# Side-chain changes in a nanobody designed against endoribonuclease YbeY

Target, YbeY from the Patescibacteria group: MRIEFYYLPKSINLDFLKKVIGIVLREEKKIDSEINVIFLSKRQIEKLNFNYRKKQESTDVLSFKADNQFSTEDRNYLGELVVCFPYIKDNAKQFEQSLKKELASVLIHGVLHLLGYNHEIRGKDSKIMMAKQEKYLLII

Starting nanobody, numbered sequentially along the chain: QVQLVESGGGLVQPGRSLRLSCAASGYTDDYLEMAWYRQAPGKQRELVASIILIRLRKYADSVKGRFTISRDNGKNTVYLQMNSLKPEDTAVYYCNVEESDYWGQGTQVTVSS

Predicted complex (target, then binder):
Amino acid sequence: MRIEFYYLPKSINLDFLKKVIGIVLREEKKIDSEINVIFLSKRQIEKLNFNYRKKQESTDVLSFKADNQFSTEDRNYLGELVVCFPYIKDNAKQFEQSLKKELASVLIHGVLHLLGYNHEIRGKDSKIMMAKQEKYLLII
Amino acid sequence: QVQLVESGGGLVQPGRSLRLSCAASGYTDDYLEMAWYRQAPGKQRELVASIILIRLRKYADSVKGRFTISRDNGKNTVYLQMNSLKPEDTAVYYCNVEESDYWGQGTQVTVSS
């Protein structure tokens, strides 16, 4: 697996992030996957959320799946996660949860989206994704 | 304050390749969407390819499989590799950042036998 991080805040343990994403990829049988993770400010992620999701709301993570139809060098490329650490900190406080656990939850959620799971459509797929999130968060 | 400098255009025969470059300056965010547009005489400007974040790409149907957009990480430079060029690819090519109103002078690509 290849996991690259961009603009990683100094307070975040890189090895922990790799472990969290690695667990999800291993359990989903996607060990050969490539993912880029980009840490952005509140302003930056809100701009992306508006431009690409047409939503004027706060979010701590956005998942952008890769389109690999025309590139052999990208065949294992799942896509990119945009993460807003300031929002993660706010949510950890609001929900009285550790920062480490909140960060792990956000990453697991983002990776499952890159793998094609969807919670926006009611039904079997949404329940499967939620169950997988709960399972992987317990393993960490 | 955004400045865009396109380069790499020229006159080529059908089936050949060109690589366009765009240097962008005067903005603060490295993750921004960068795109190539083209405008042929008498036609509207059309999106050719876009890249967002590190390497998330979109292409117009007319160029899929022939053109590749890329960018240098940490540099505000975007590229367009144009393979298997056709006469209908003849246009002035422009780059753009974050759907801004700023446009450079463009670079002419002419594909003719």
């Amino acid at each position: 697996m290849r996991i690259e991080f961009y603009y990683l805040p100094k307070s975040i343990n890189l090895d922990f992030l790799k472990k969290v994403i690695g667990i999800v990829l291993r359990e989903e049988k996607k060990i050969d996957s490539e993912i880029n993770v980009i840490f952005l400010s509140k302003r930056q992620i809100e701009k992306l959320n508006f431009n690409y999701r047409k939503k004027q709301e706060s979010t701590d993570v956005l998942s952008f799946k890769a389109d690999n139809q025309f590139s052999t060098e990208d065949r294992n490329y799942l896509g990119e996660l945009v993460v807003c650490f300031p929002y993660i900190k706010d949510n950890a406080k609001q929900f009285e949860q550790s920062l480490k656990k909140e960060l792990a939850s956000v990453l697991i959620h983002g990776v499952l989206h890159l793998l094609g799971y969807n919670h926006e459509i009611r039904g079997k797929d949404s329940k499967i994704m939620m169950a997988k999130q709960e399972k992987y968060l317990l393993i960490i | 304050q955004v400045q865009l400098v396109e380069s790499g255009g020229g006159l080529v025969q059908p089936g050949r390749s060109l690589r366009l470059s765009c240097a962008a300056s005067g903005y603060t965010d490295d993750y921004l969407e960068m795109a190539w547009y083209r405008q042929a005489p008498g036609k509207q400007r059309e999106l050719v390819a876009s890249i967002i974040l590190i390497r998330l790409r979109k292409y117009a149907d007319s160029v899929k499989g022939r053109f590749t957009i890329s960018r240098d990480n940490g540099k505000n430079t975007v590229y367009l590799q144009m393979n298997s060029l056709k006469p209908e690819d003849t246009a002035v090519y422009y780059c753009n950042v974050e759907e801004s109103d700023y446009w450079g002078q463009g670079t002419q690509v002419t594909v003719s036998s």

All structures and binding effects described here were predicted by computation, and none was measured.

## Step 1: Tyr31Ser and Leu53Met

Tyr31 in the binder's CDR1 became serine, and Leu53 in CDR2 became methionine. The tyrosine had made no consistent contact, while the leucine had rested against target Phe64, Glu80 and Val82. Together, the changes were predicted to strongly disfavor binding, and the starting design remained the running best. The variant could not be placed reliably on the target. Flexible methionine may have fitted less well than leucine, although serine could also have been responsible.

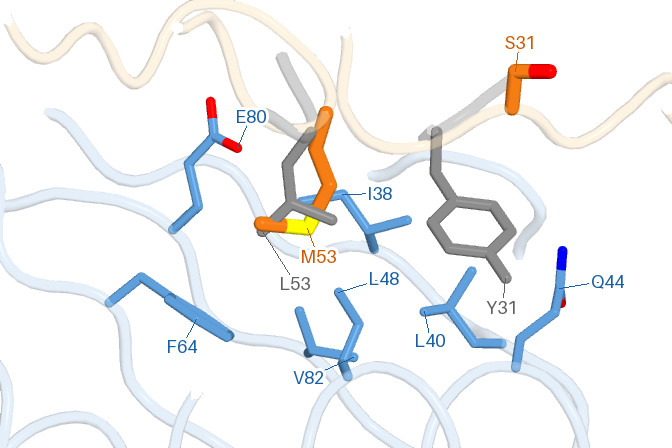
Tyr31Ser and Leu53Met with target residues including Phe64, Glu80 and Val82, with old side chains in gray, new ones in orange and the target's in blue. Only one of the repeated predictions is pictured each time, with dashes for its possible hydrogen bonds; the description keeps to bonds found in a majority of the models.

## Step 2: Leu32Ile and Glu98Arg

Leu32 in CDR1, which had no lasting contact, became isoleucine, while Glu98 in CDR3, salt-bridged to target Lys47, became arginine. In this binder, the pair left predicted binding essentially unaltered and was not kept. Ile32 also stayed clear of the target, and Arg98 only grazed target Tyr52, suggesting that the salt bridge had contributed little.

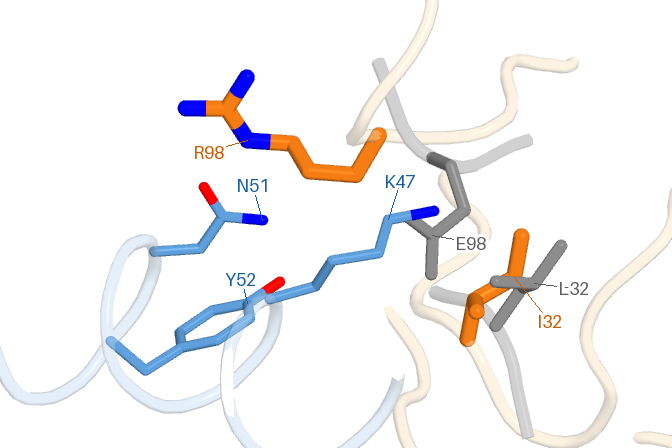
Leu32Ile and Glu98Arg with target Lys47, Asn51 and Tyr52.

## Step 3: Leu32Phe

The binder's unengaged Leu32 was next replaced with phenylalanine. This amounted to an upgrade in predicted binding, and the variant became the running best. The ring lay against Gln44, Lys47 and Leu48 on a target helix, while binder Glu98 lost its salt bridge. The larger side chain probably buried surface that leucine had not reached.

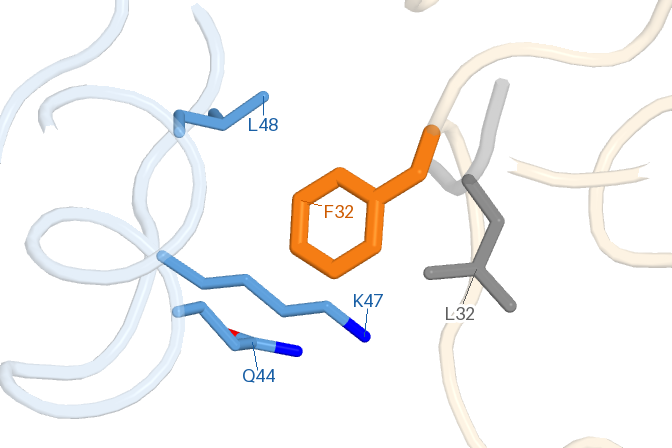
Leu32Phe with target Gln44, Lys47 and Leu48.

## Step 4: Leu56His

Leu56 in CDR2, which contacted target Phe64, Ala66 and Glu80, became histidine. The change had a neutral influence on computed binding and was set aside. His56 still met Phe64 and formed a backbone hydrogen bond to Glu80. Nearby, binder Ile52 gained contact with target Leu48 as binder Ile54 lost target Asn36, so gains and losses may have balanced.

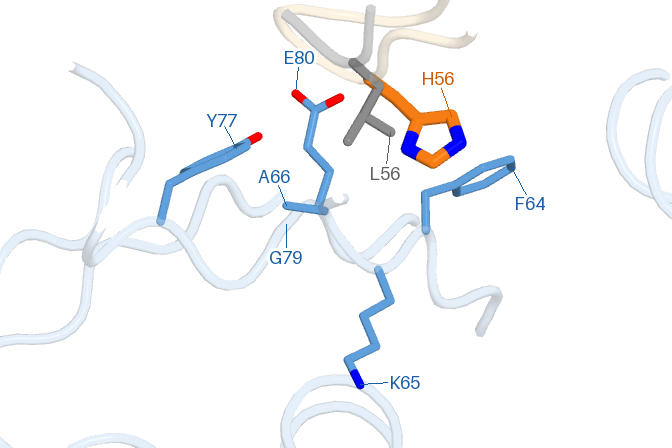
Leu56His with target Phe64, Ala66 and Glu80.

## Step 5: Asp29Val and Phe32Leu

In CDR1, Asp29, now only brushing target Arg43, became valine, and Phe32, lying on the helix, reverted to leucine. Predicted binding hardly moved, and the running best stood. Neither new residue held a contact, and binder Arg57 lost its salt bridge to target Asp74. However, binder Tyr31 gained a hydrogen bond to target Gln44, and binder Glu98 recovered its bridge to Lys47. These may have compensated, so the advantage of Phe32 seemed to depend on context.

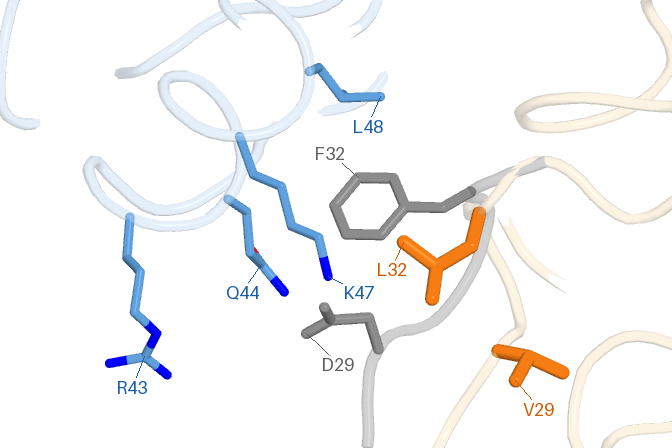
Asp29Val and Phe32Leu with target Arg43, Gln44, Lys47 and Leu48.

## Step 6: Leu53Asp and Glu98Pro

The binder's Leu53, seated on target Phe64, Glu80 and Val82, became aspartate, and Glu98, lightly touching target Lys47, Asn51 and Tyr52, became proline. The result was a severe downgrade in predicted binding and was discarded. No dependable binding arrangement emerged. A carboxylate among nonpolar groups and beside Glu80 would plausibly be costly, but proline could also have distorted CDR3.

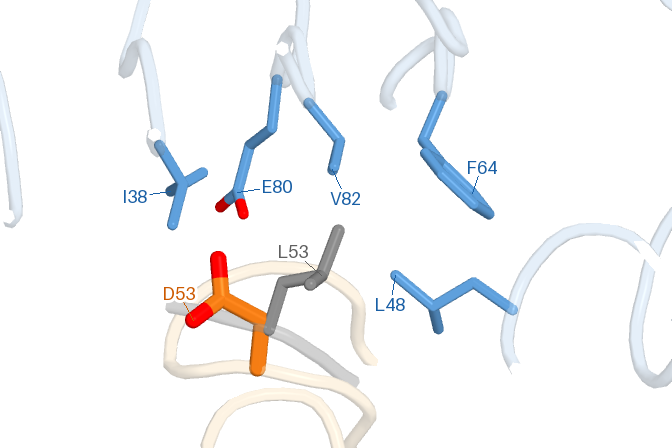
Leu53Asp, laid onto the earlier design's pose, with target Phe64, Glu80 and Val82.

## Step 7: Ile54Tyr

Ile54 in CDR2 became tyrosine. It had lain across Tyr6, Asn36, Ile38 and Glu80 on the target's strands, with a backbone hydrogen bond to Glu80. The change was predicted to disfavor binding and was dropped. Tyr54 kept the backbone bond and hydrogen-bonded to target Tyr7, but no longer fitted against Asn36 or Glu80. Despite added contacts from binder Phe32 and Glu98, the site apparently preferred a compact aliphatic group.

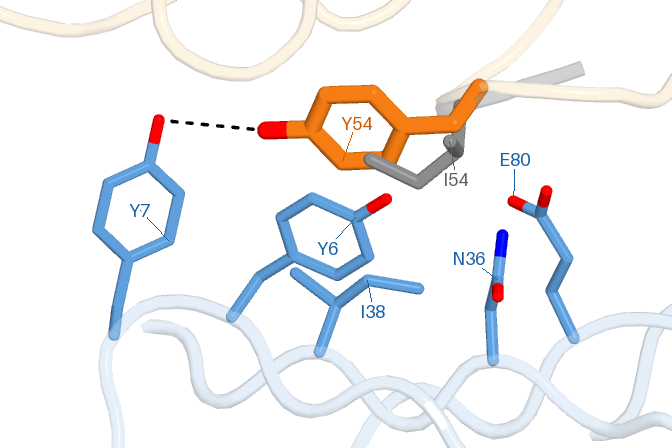
Ile54Tyr with target Tyr6, Tyr7, Asn36, Ile38 and Glu80.

## Step 8: Asp29Glu

The binder's Asp29, in marginal contact with target Arg43, was lengthened to glutamate. This did not appreciably alter modelled binding and was not retained. Glu29 formed a salt bridge with Arg43, and binder Glu98 regained one with target Lys47. Such pairs may gain little because charged groups must shed water to form them.

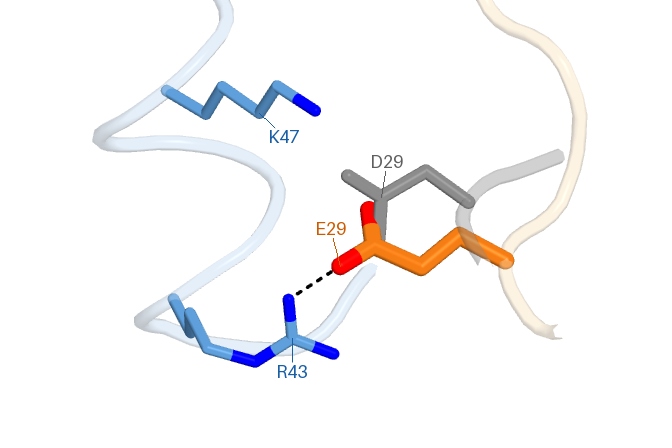
Asp29Glu with target Arg43 and Lys47.

## Step 9: Tyr27Ser

Tyr27 in CDR1, which just reached target Lys47, became serine. The change was neutral for predicted binding and was not carried forward. Ser27 made no persistent contact, and binder Phe32 exchanged target Lys47 for Leu40. The tyrosine had probably been peripheral to the interface.

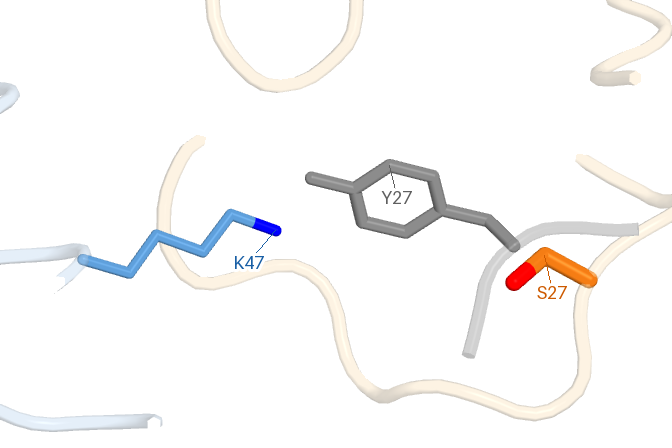
Tyr27Ser with target Lys47.

## Step 10: Leu53Val

The binder's Leu53, nestled against target Phe64, Glu80 and Val82, was shortened to valine. This change alone strongly disfavored binding in the prediction and was rejected. The variant's position on the target was too uncertain to assign contacts. Considered alongside the methionine and aspartate variants, it suggested that the site required leucine's particular reach and branching as well as its nonpolar character.

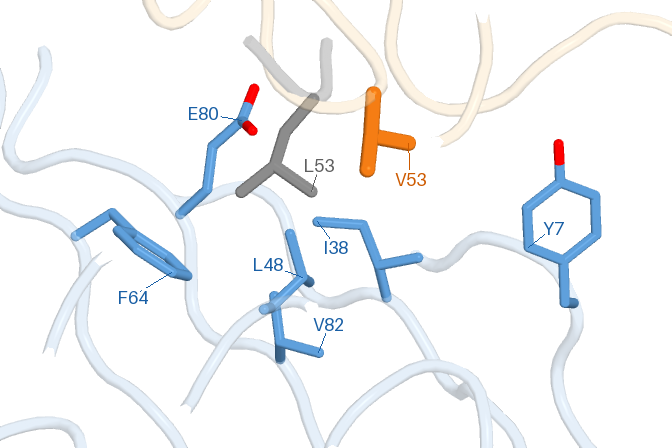
Leu53Val with target Ile38, Leu48, Phe64, Glu80 and Val82.

## Step 11: Arg57His

Arg57 in CDR2, salt-bridged to Asp74 in a target loop, became histidine. Expected binding stayed about the same, and arginine was retained. His57 merely skimmed target Asp67, while binder Glu98 again paired with target Lys47. The lost bridge was presumably either minor or offset by that pairing.

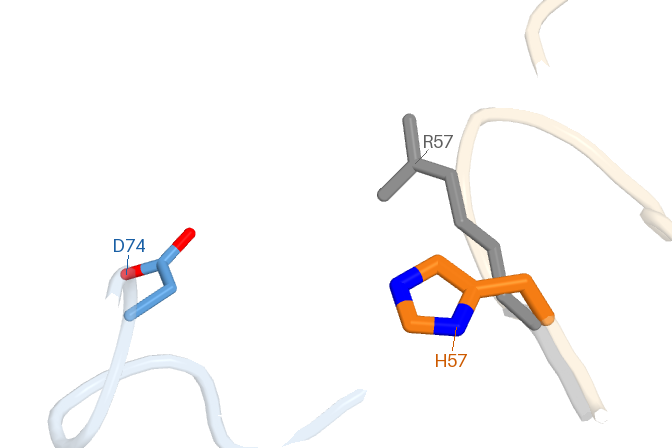
Arg57His with target Asp74.

## Step 12: Tyr31Phe

The binder's Tyr31, which in the running best both leaned on and hydrogen-bonded to target Tyr7, became phenylalanine. This proved a neutral change for computed binding and was not adopted. Phe31 preserved the contact with Tyr7 without the hydrogen bond, implying that the hydroxyl added little.

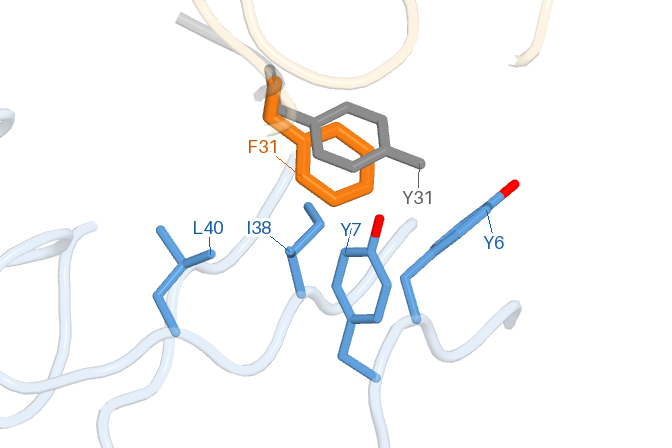
Tyr31Phe with target Tyr6, Tyr7, Ile38 and Leu40.

## Step 13: Glu33Gln and Ile54Leu

Glu33 in CDR1, hydrogen-bonded to target Tyr52, became glutamine, and Ile54 in CDR2, spanning target Tyr6, Asn36, Ile38 and Glu80, became leucine. The pair was predicted to favor binding and gave a new running best. Gln33 kept the hydrogen bond and also settled against Tyr52, while Leu54 preserved the contacts of isoleucine. Binder Phe32 additionally reached target Leu40, and binder Leu53 reached target Ile38. A neutral amide may have been easier to bury, or leucine may have seated the loop better, but the effects could not be separated.

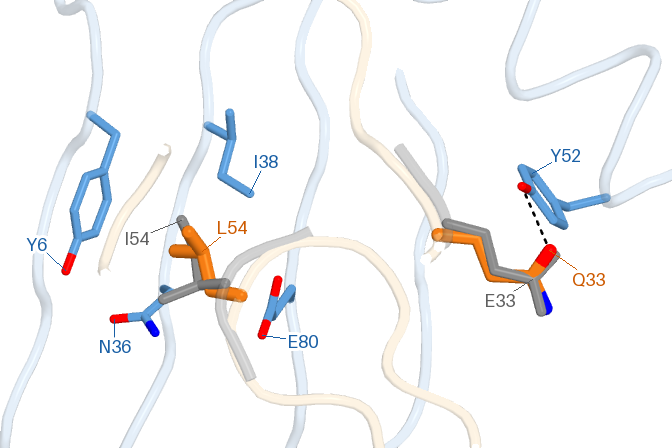
Glu33Gln and Ile54Leu with target Tyr6, Asn36, Ile38, Tyr52 and Glu80.

## Step 14: Ile52Leu

Ile52 in the binder's CDR2, which rested on target Tyr52, became leucine. In this binder, the change boosted predicted binding, and the variant became the running best. Leu52 touched both Tyr52 and Phe64 of the target, although binder Gln33 lost its hydrogen bond. Moving the branch point outward probably let the side chain span the aromatic rings.

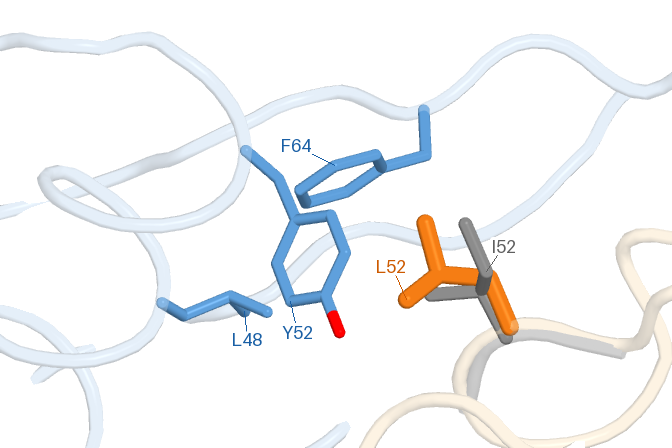
Ile52Leu with target Leu48, Tyr52 and Phe64.

## Step 15: Leu56Asn

The binder's Leu56, lying against target Phe64, Ala66 and Glu80, became asparagine. This was a downgrade for modelled binding and was not kept. Asn56 hydrogen-bonded to the backbone of target Phe64 and Lys65 but gave up leucine's close fit, and binder Leu54 lost its side-chain contact with target Asn36 and Glu80. Since histidine had been tolerated, enough bulk to cover Phe64 seemed to matter more than strict hydrophobicity.

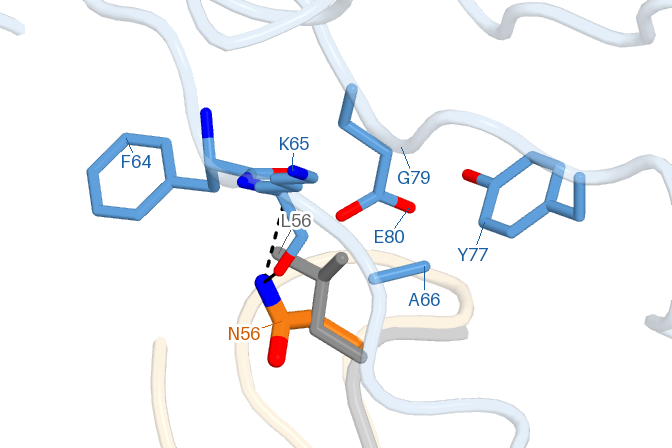
Leu56Asn with target Phe64, Lys65, Ala66 and Glu80.

## Step 16: Leu54Asn

The binder's Leu54, covering target Tyr6, Asn36, Ile38 and Glu80, became asparagine. The change was computed to disfavor binding heavily, and leucine stayed. Only the backbone hydrogen bond to Glu80 survived. Asparagine resembles leucine in shape, so its polarity was the likely cause of the lost contacts.

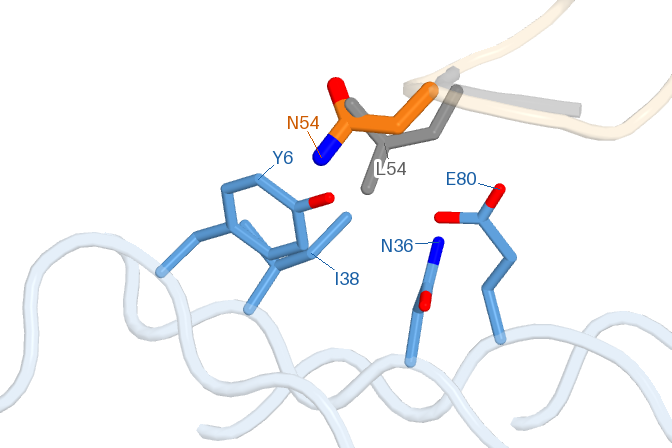
Leu54Asn with target Tyr6, Asn36, Ile38 and Glu80.

## Step 17: Leu52Gly

The binder's Leu52, bridging target Tyr52 and Phe64, became glycine. This sharply reduced predicted binding and was discarded. No trustworthy model of the complex was obtained. Removing the side chain presumably left a gap beside the aromatic rings and may have loosened CDR2.

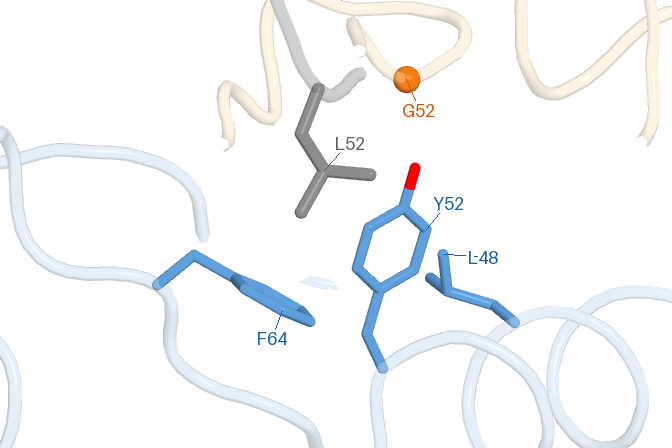
Leu52Gly with target Leu48, Tyr52 and Phe64.

## Step 18: Asp30Ile and Phe32Tyr

In CDR1, Asp30 became isoleucine and Phe32 became tyrosine. The aspartate had formed a salt bridge with target Arg43, a hydrogen bond to Gln44 and a backbone hydrogen bond to Lys47. The phenylalanine had covered target Leu40, Gln44, Lys47 and Leu48. The pair was a downgrade in expected binding and was not retained. Ile30 only grazed target Tyr7, and Tyr32 kept its predecessor's contacts except Lys47. Loss of the polar network was a plausible cause, although the added hydroxyl could have contributed.

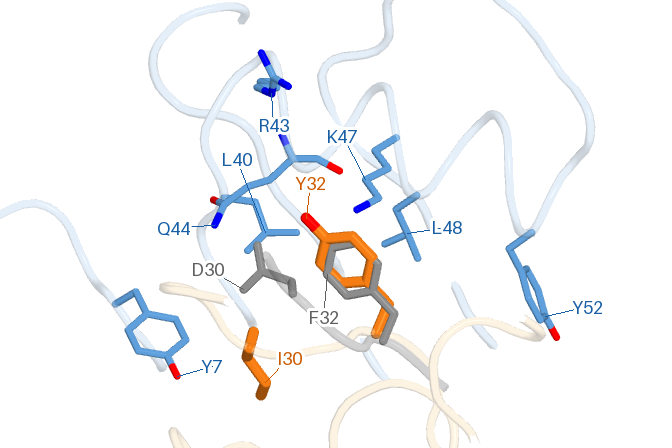
Asp30Ile and Phe32Tyr with target Leu40, Arg43, Gln44, Lys47 and Leu48.

## The final design

The best design overall came from step 14 and carried Leu32Phe, Glu33Gln, Ile52Leu and Ile54Leu. Its predicted binding was far better than that of the starting design, although its modelled interface was only moderately certain.

Final sequence: QVQLVESGGGLVQPGRSLRLSCAASGYTDDYFQMAWYRQAPGKQRELVASILLLRLRKYADSVKGRFTISRDNGKNTVYLQMNSLKPEDTAVYYCNVEESDYWGQGTQVTVSS

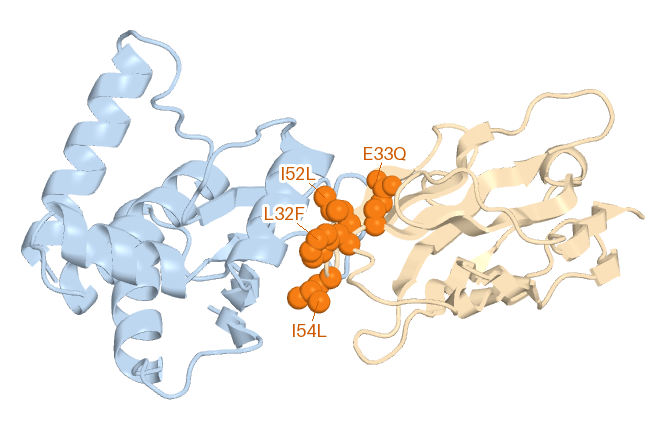
The final complex, with the target in pale blue, the binder in pale orange and side chains differing from the start as orange spheres.

## What the predictions favored against YbeY

The predictions favored a nonpolar CDR2 core. Binder Leu52 spanned target Tyr52 and Phe64; Leu53 filled the site formed by target Ile38, Leu48, Phe64 and Val82; and Leu54 covered target Tyr6, Asn36 and Ile38 while hydrogen-bonding through its backbone to Glu80. Binder position 56 needed enough bulk to cover Phe64, from leucine or histidine.

In CDR1, the preferred design placed Phe32 on the target helix, Gln33 against target Tyr52 and Asp30 beside target Arg43 and Gln44, although the last two were varied only in paired changes. Binder Arg55 formed salt bridges with target Glu34 and Asp74 but was never tested. Positions 27, 29, 57 and 98 tolerated substitution, and extra salt bridges brought no clear predicted gain.

The predictions argued against removing the side chain at binder position 52, replacing Leu53 even with valine, placing tyrosine at 54, and trading nonpolar contact for asparagine at 54 or 56.